The target is acylphosphatase from a Micrarchaeota archaeon: MAFCAHLIAKGKVQGVNFRWYVQQTAKELGLTGWVKNLQDGTVEIFCESETEKEYRDFLGRVENGGQGRGPSAISVEEVKVVDFERDIPRKHDYFNIEY

The starting nanobody, numbered sequentially along its chain: EVQLQASGGGFVQPGGSLRLSCAASGATDSIYAMGWFRQAPGKEREFVSAIRWYGGDKHYYADSVKGRFTISRDNSKNTVYLQMNSLRAEDTATYYCAWSPASLRSGYGAYWGQGTQVTVSS

Predicted complex (target, then binder):
Amino acid sequence: MAFCAHLIAKGKVQGVNFRWYVQQTAKELGLTGWVKNLQDGTVEIFCESETEKEYRDFLGRVENGGQGRGPSAISVEEVKVVDFERDIPRKHDYFNIEY
Amino acid sequence: EVQLQASGGGFVQPGGSLRLSCAASGATDSIYAMGWFRQAPGKEREFVSAIRWYGGDKHYYADSVKGRFTISRDNSKNTVYLQMNSLRAEDTATYYCAWSPASLRSGYGAYWGQGTQVTVSS
Repeated sequence: MAFCAHLIAKGKVQGVNFRWYVQQTAKELGLTGWVKNLQDGTVEIFCESETEKEYRDFLGRVENGGQGRGPSAISVEEVKVVDFERDIPRKHDYFNIEY
Repeated sequence: EVQLQASGGGFVQPGGSLRLSCAASGATDSIYAMGWFRQAPGKEREFVSAIRWYGGDKHYYADSVKGRFTISRDNSKNTVYLQMNSLRAEDTATYYCAWSPASLRSGYGAYWGQGTQVTVSS
């Protein structure tokens, strides 16, 4: 059973390798789901984790951004939650970048 | 389910202080951030302050309260606090405790407690 969240990340999150950063972070923490650029400049994330702790760790890393600094670095202003659910079956096998 | 119980509101003169408390219970593992919003009569609910529940001590303040309000948390009691100093008449509002499984800045997707009234008047 999984903790699932549907999120929107706002900030300097397109054109700065943010989707790749999200995918790698998810893989390191064992999350499945996907990440996608939206037309309004935000990034949509759907993630599934085995525990709330893994989810909170993932979100913390995503909200902090990568290790870079300067004008081309990732800069997350806010991660909004659109929906979340607990105790549901995991539906994805991987964490993919969607286009 | 997460339940929120807010307290500490009241009536105070300009320049005075109040401390709000908000205790969370239930499925608190879902909490990523907790914080405070406020709403004066006839106005939109506005962000006051938020703190990350998990991880480091990241916290945020609305510009209108920076330097006067301090947010803190005690995870052993599942409680967030808002110390309000140098209160002004414009701080008069109903204050709402809130939690979120993600960022708590805009209030979008937030979960709300009951309000507690803060009145600042001479």

All the structures here are computed, so every effect on binding is a prediction rather than a measurement.

## Mutant 1: W99L

Binding after W99L is predicted to be greatly reduced. In the starting design, W99 in the binder's CDR3 rests against F84, on a strand of the target. With leucine there, no reliable bound arrangement emerges. Leucine is still hydrophobic, so the broad tryptophan ring probably matters, either for covering F84 or for supporting the loop. W99 stays.

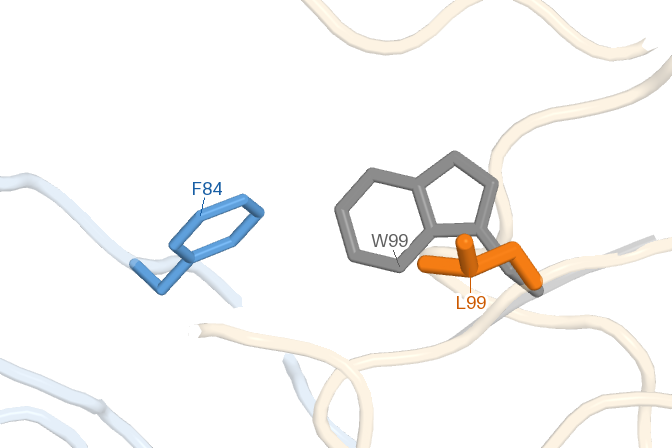
W99L laid onto the earlier design's pose near F84, with the old side chain gray, the new one orange and the target blue. In every panel, a dashed line is a polar contact in that particular model; the text counts only contacts that most of the models share.

## Mutant 2: P101L

With P101L, the modelled complex seems far more tightly bound, making this the best design so far. P101, in CDR3, packs against the target's V81 and F84 and makes a backbone hydrogen bond to Y55. Leucine keeps the bond and the F84 contact but gives up V81. Elsewhere, the binder's S30 gains a hydrogen bond to the target's E52, while W99 and Y111 come away from F84.

These contacts alone hardly explain so large a gain. Leucine may suit the hydrophobic surface better, or removing proline may let the loop settle.

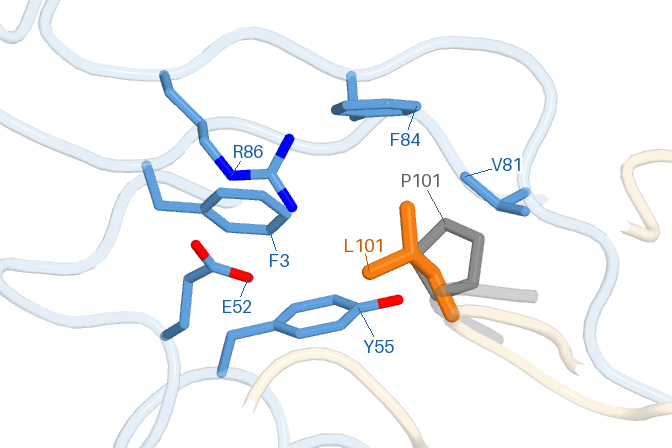
P101L with target residues including Y55, V81 and F84.

## Mutant 3: R105N

The R105N binder is predicted to bind much more weakly than the best design so far. R105, in CDR3, hydrogen-bonds to the backbone of the target's E77 and lies against E78. Asparagine only grazes them, and a new contact between the binder's Y108 and the target's V81 does not compensate. This acidic stretch probably favors arginine's reach and positive charge, so R105 stays.

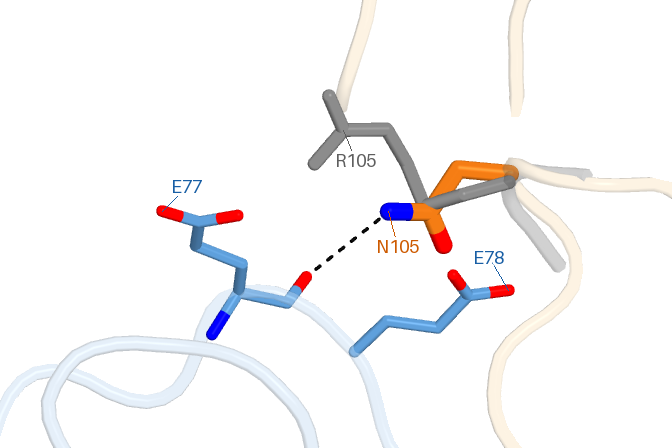
R105N beside the target's E77 and E78.

## Mutant 4: D29S + Y108E

Predicted binding after D29S + Y108E is reduced. In CDR1, serine preserves D29's backbone hydrogen bond to the target's R56. In CDR3, glutamate packs against the target's K80 as Y108 does and adds a salt bridge. The binder's R52 also gains a hydrogen bond to the target's G60 backbone.

The contacts look better, so they do not explain the loss. An exposed salt bridge may be worth little in competition with water, but either edit could be responsible. Neither is kept.

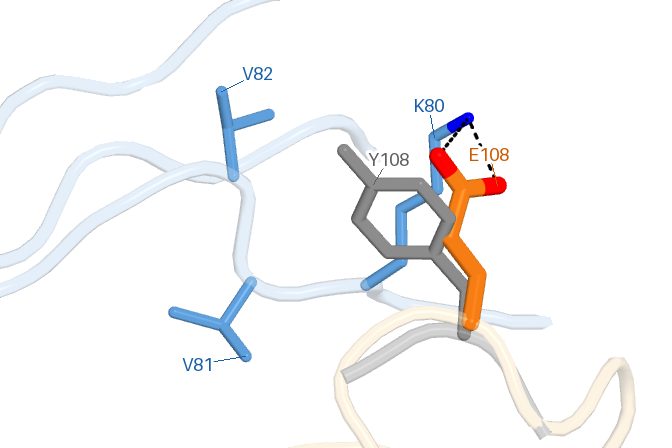
Y108E near the target's K80, V81 and V82.

## Mutant 5: A102G + Y108F

With A102G + Y108F, the computed complex seems about as tightly bound as the best design so far. A102, in CDR3, packs against the target's V81, whereas glycine only brushes L59, V79 and V81. F108 retains the K80 contact without tyrosine's hydroxyl, and the binder's Y32 picks up packing against the target's R56. Both trims may be harmless, or their effects may cancel. The pair is not carried forward.

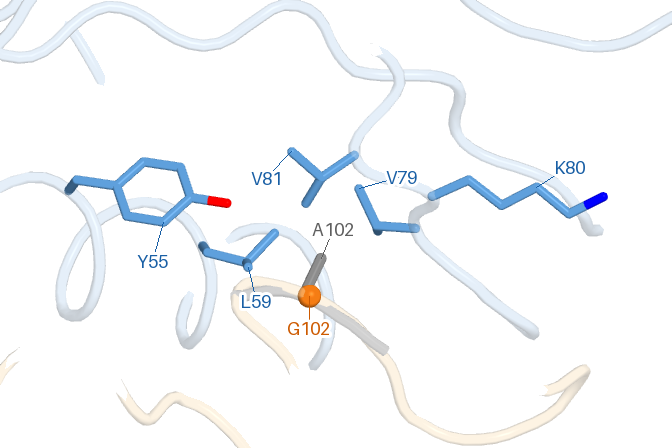
A102G among target residues including L59, V79 and V81.

## Mutant 6: S100L + Y108R

The S100L + Y108R binder is expected to bind far more weakly. S100, in CDR3, has only a glancing contact with the target's V81, and Y108 lies against K80. The mutant has no dependable pose. Leucine could crowd the loop, and arginine could repel K80, but their effects cannot be separated. Both are dropped.

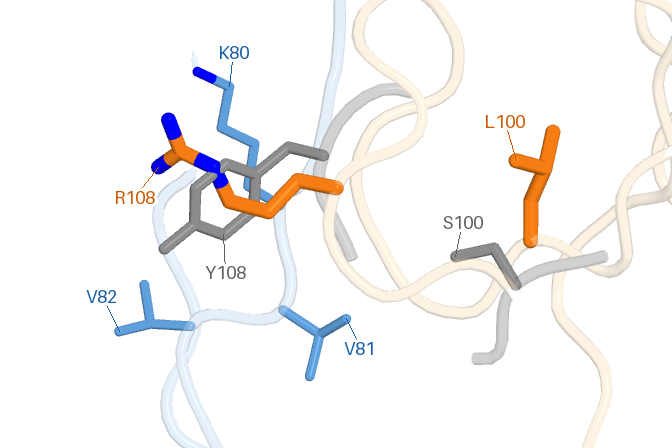
S100L + Y108R laid onto the earlier pose, near the target's K80, V81 and V82.

## Mutant 7: Y32I + R52N

Binding after Y32I + R52N falls sharply in the prediction. Both original residues grip a target helix. Y32, in CDR1, covers L59 and G60 and hydrogen-bonds to E63, while R52, in CDR2, forms a salt bridge with E63 and a hydrogen bond to N64.

Isoleucine has no hydroxyl, and asparagine is short and neutral. Losing both of these partners for E63 may be why no convincing complex forms, though neither edit is isolated. Y32 and R52 stay.

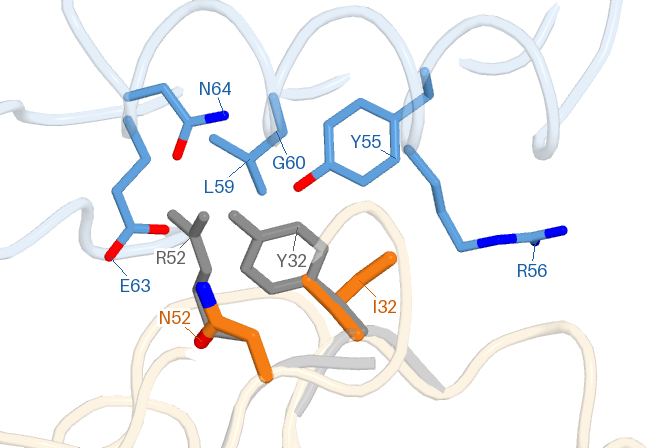
Y32I + R52N laid onto the earlier pose, with target residues including L59, G60, E63 and N64.

## Mutant 8: I31W

With I31W, the modelled complex seems much more loosely bound. I31, in CDR1, hardly reaches the target's R56, yet tryptophan leaves the binding pose uncertain. Target contacts do not explain this. The bulky ring may disturb the loop that positions neighboring Y32, and the edit is discarded.

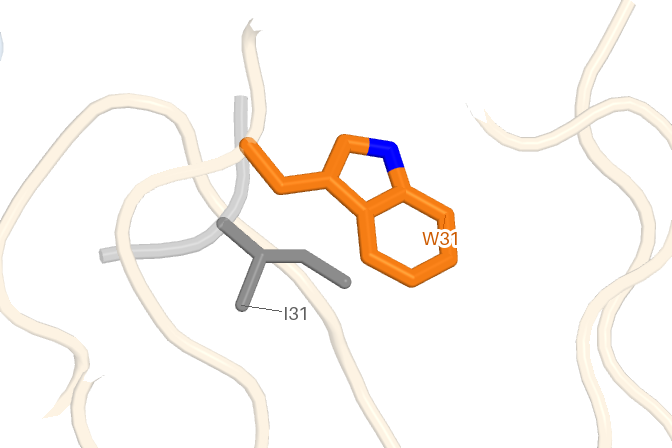
I31W, with no target residue close enough to be drawn.

## Mutant 9: L101E

The L101E binder is predicted to bind far more weakly than the best design so far. L101 packs against the target's F84 and bonds to Y55 through its backbone, but the glutamate version finds no reliable placement. Proline and leucine, both nonpolar, are accommodated here. A carboxylate probably pays too much for shedding water beside these aromatic rings, so leucine remains.

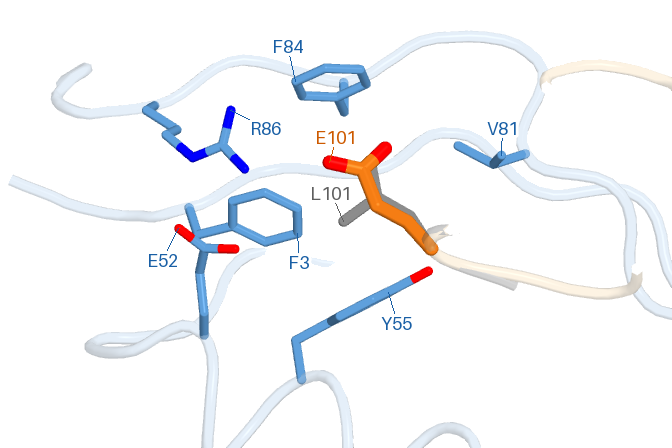
L101E laid onto the earlier pose, near target residues including Y55, V81 and F84.

## Mutant 10: R105H + S106K

Predicted binding after R105H + S106K is greatly reduced. R105 engages the target's E77 and E78, and its CDR3 neighbor S106 hydrogen-bonds to E78 through both backbone and side chain. The mutant's pose is unresolved.

Histidine, like asparagine earlier, is shorter than arginine and mostly neutral. Lysine brings a positive charge but may be too long to reproduce serine's close bond. Either could do the damage, and neither is kept.

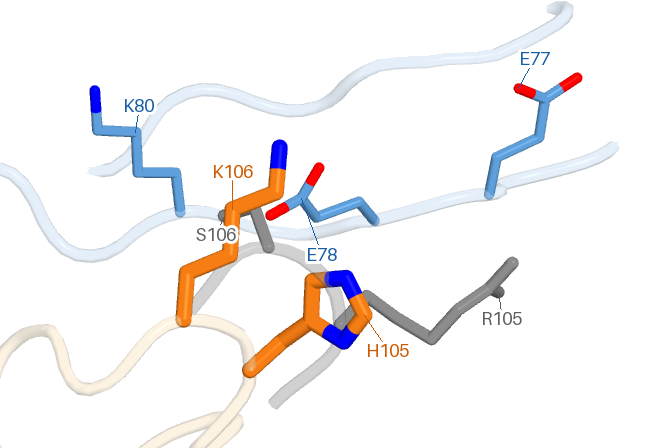
R105H + S106K with the target's E77, E78 and K80.

## Mutant 11: Y32R + Y108F

With Y32R + Y108F, the complex is predicted to be far more loosely bound. No trustworthy pose remains to replace Y32's contacts with the target's L59, G60 and E63, or Y108's with K80. Y108F appeared in a neutral pair earlier, so suspicion leans toward Y32R, without proof. Arginine could pair with E63 but may cover the helix poorly. Both edits are dropped.

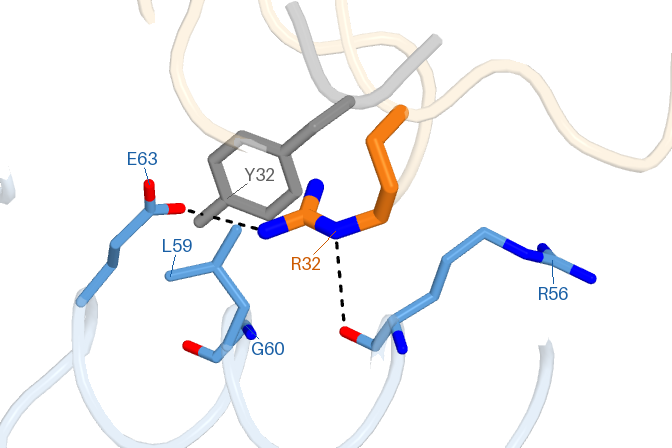
Y32R near the target's R56, L59, G60 and E63.

## Mutant 12: Y32K

The Y32K binder is expected to bind much more weakly than the best design so far. This time position 32 changes alone, and that is enough to leave the pose in doubt. Tyrosine lays a flat ring over the target's L59 and G60 while offering a hydroxyl to E63. Lysine, arginine and isoleucine all lack that combination, which suggests that an opposite charge cannot substitute for shape. Y32 stays.

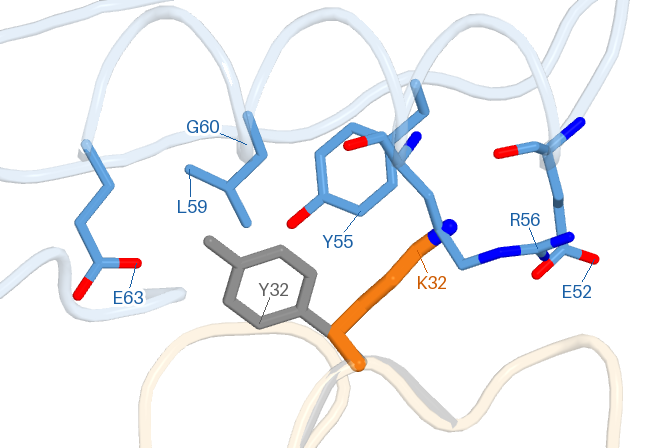
Y32K laid onto the earlier pose, with target residues including L59, G60 and E63.

## Mutant 13: W53Y + A102G

Binding after W53Y + A102G is predicted to improve, and this becomes the best design so far. Position 53, in CDR2, has no lasting target contact with either ring. G102 again gives up alanine's packing against the target's V81. Meanwhile, the binder's Y32 gains packing against R56, and L101 against Y55, both on the target helix.

A small repositioning of the loops could account for this. A102G was neutral alongside Y108F, however, and neither edit is tested alone, so the credit belongs to the pair.

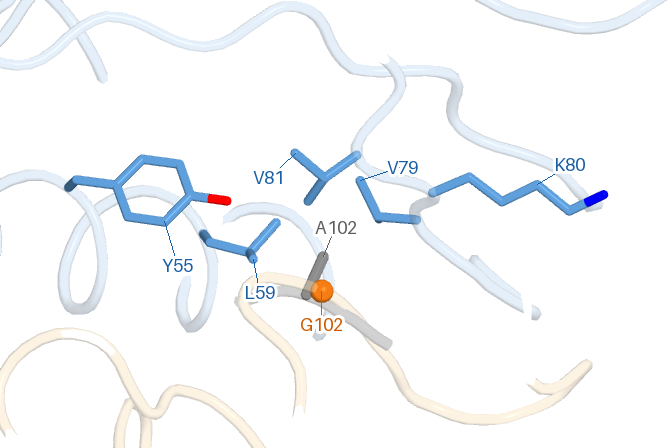
A102G with target residues including Y55, L59, V79 and V81.

## Mutant 14: L101E + G102A

With L101E + G102A, the computed complex seems far more loosely bound. L101 now lies against both Y55 and F84 of the target, with G102 only skimming the nearby surface. The mutant has no credible pose. Restoring alanine recreates the local sequence of mutant 9, so charge at 101 is the likelier problem. L101 and G102 remain.

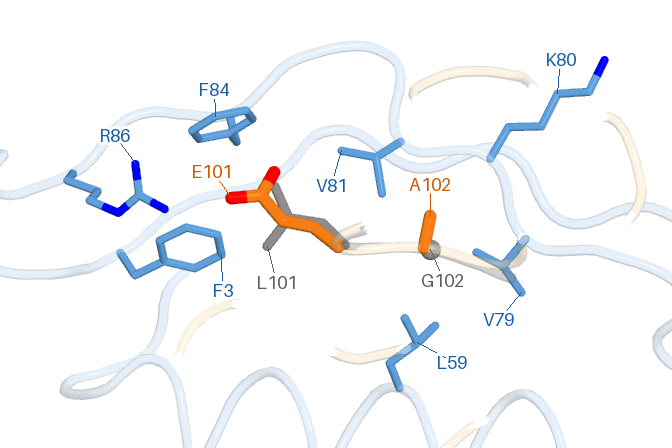
L101E + G102A laid onto the earlier pose, near target residues including V79, V81 and F84.

## Mutant 15: A33S + Y108F

The A33S + Y108F binder is predicted to bind more strongly and takes over as the best design so far. Position 33, in CDR1, makes no persistent target contact before or after, and F108 keeps the packing against K80. The binder's Y32 gains a hydrogen bond to the target's L59 backbone. On the other hand, S30 loses its bonds to the target's E52 and R86, and L101 stops packing against Y55.

This trade does not clearly explain the gain. Serine may adjust its neighbor Y32, but neither edit can be credited separately.

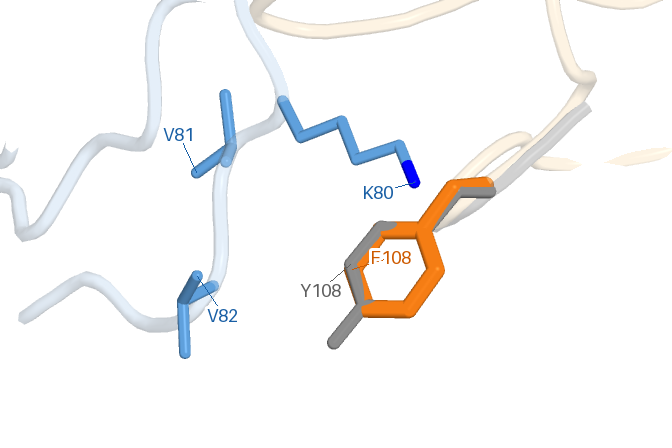
Y108F beside the target's K80, V81 and V82.

## Mutant 16: Y54A + S103K

Predicted binding after Y54A + S103K is greatly reduced. Y54, in CDR2, packs against the target's R56 and D57 and hydrogen-bonds to R56. S103, in CDR3, links helix and strand: it bonds to E63, nestles against E78 and V79, and pairs backbone to backbone with V79.

The mutant yields no reliable complex. Alanine removes a broad contact surface, and lysine may not fit serine's snug site. Either could be costly, and both are dropped.

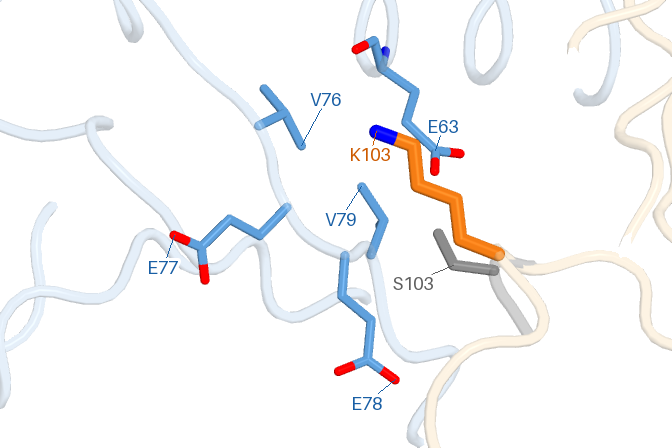
S103K laid onto the earlier pose, with target residues including E63, E78 and V79.

## What this target wants

The best design overall is mutant 15, which carries A33S + W53Y + P101L + A102G + Y108F. It has a confidently modelled interface and is predicted to bind far more strongly than the start.

Its sequence: EVQLQASGGGFVQPGGSLRLSCAASGATDSIYSMGWFRQAPGKEREFVSAIRYYGGDKHYYADSVKGRFTISRDNSKNTVYLQMNSLRAEDTATYYCAWSLGSLRSGFGAYWGQGTQVTVSS

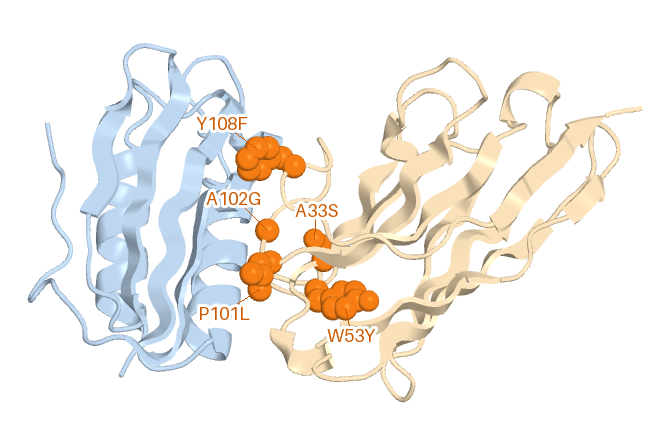
The whole final complex, with the target pale blue, the binder pale orange and the side chains that differ from the start as orange spheres.

The predictions favor a binder that grips a helix and the neighboring strand together. On the helix, they favor tyrosine at binder position 32, covering the target's R56, L59 and G60 and bonding to E63. The binder's R52 supplies a positive partner for E63, and Y54 a ring against R56 and D57, although both were changed only in pairs.

Along the strand, the predictions favor hydrophobic leucine at binder position 101 against the target's F84, and long, positive arginine at 105 beside E78. Small serines at 103 and 106 provide close hydrogen bonds, and an aromatic ring at 108 suits K80, though this evidence also comes from paired edits.

They disfavor a negative charge at 101, replacing the ring at 32, shortening R105, putting tryptophan at 31 and, at least in the starting design, shrinking W99. A new salt bridge or an opposite charge is no guarantee of better predicted binding here, where fit appears to matter more.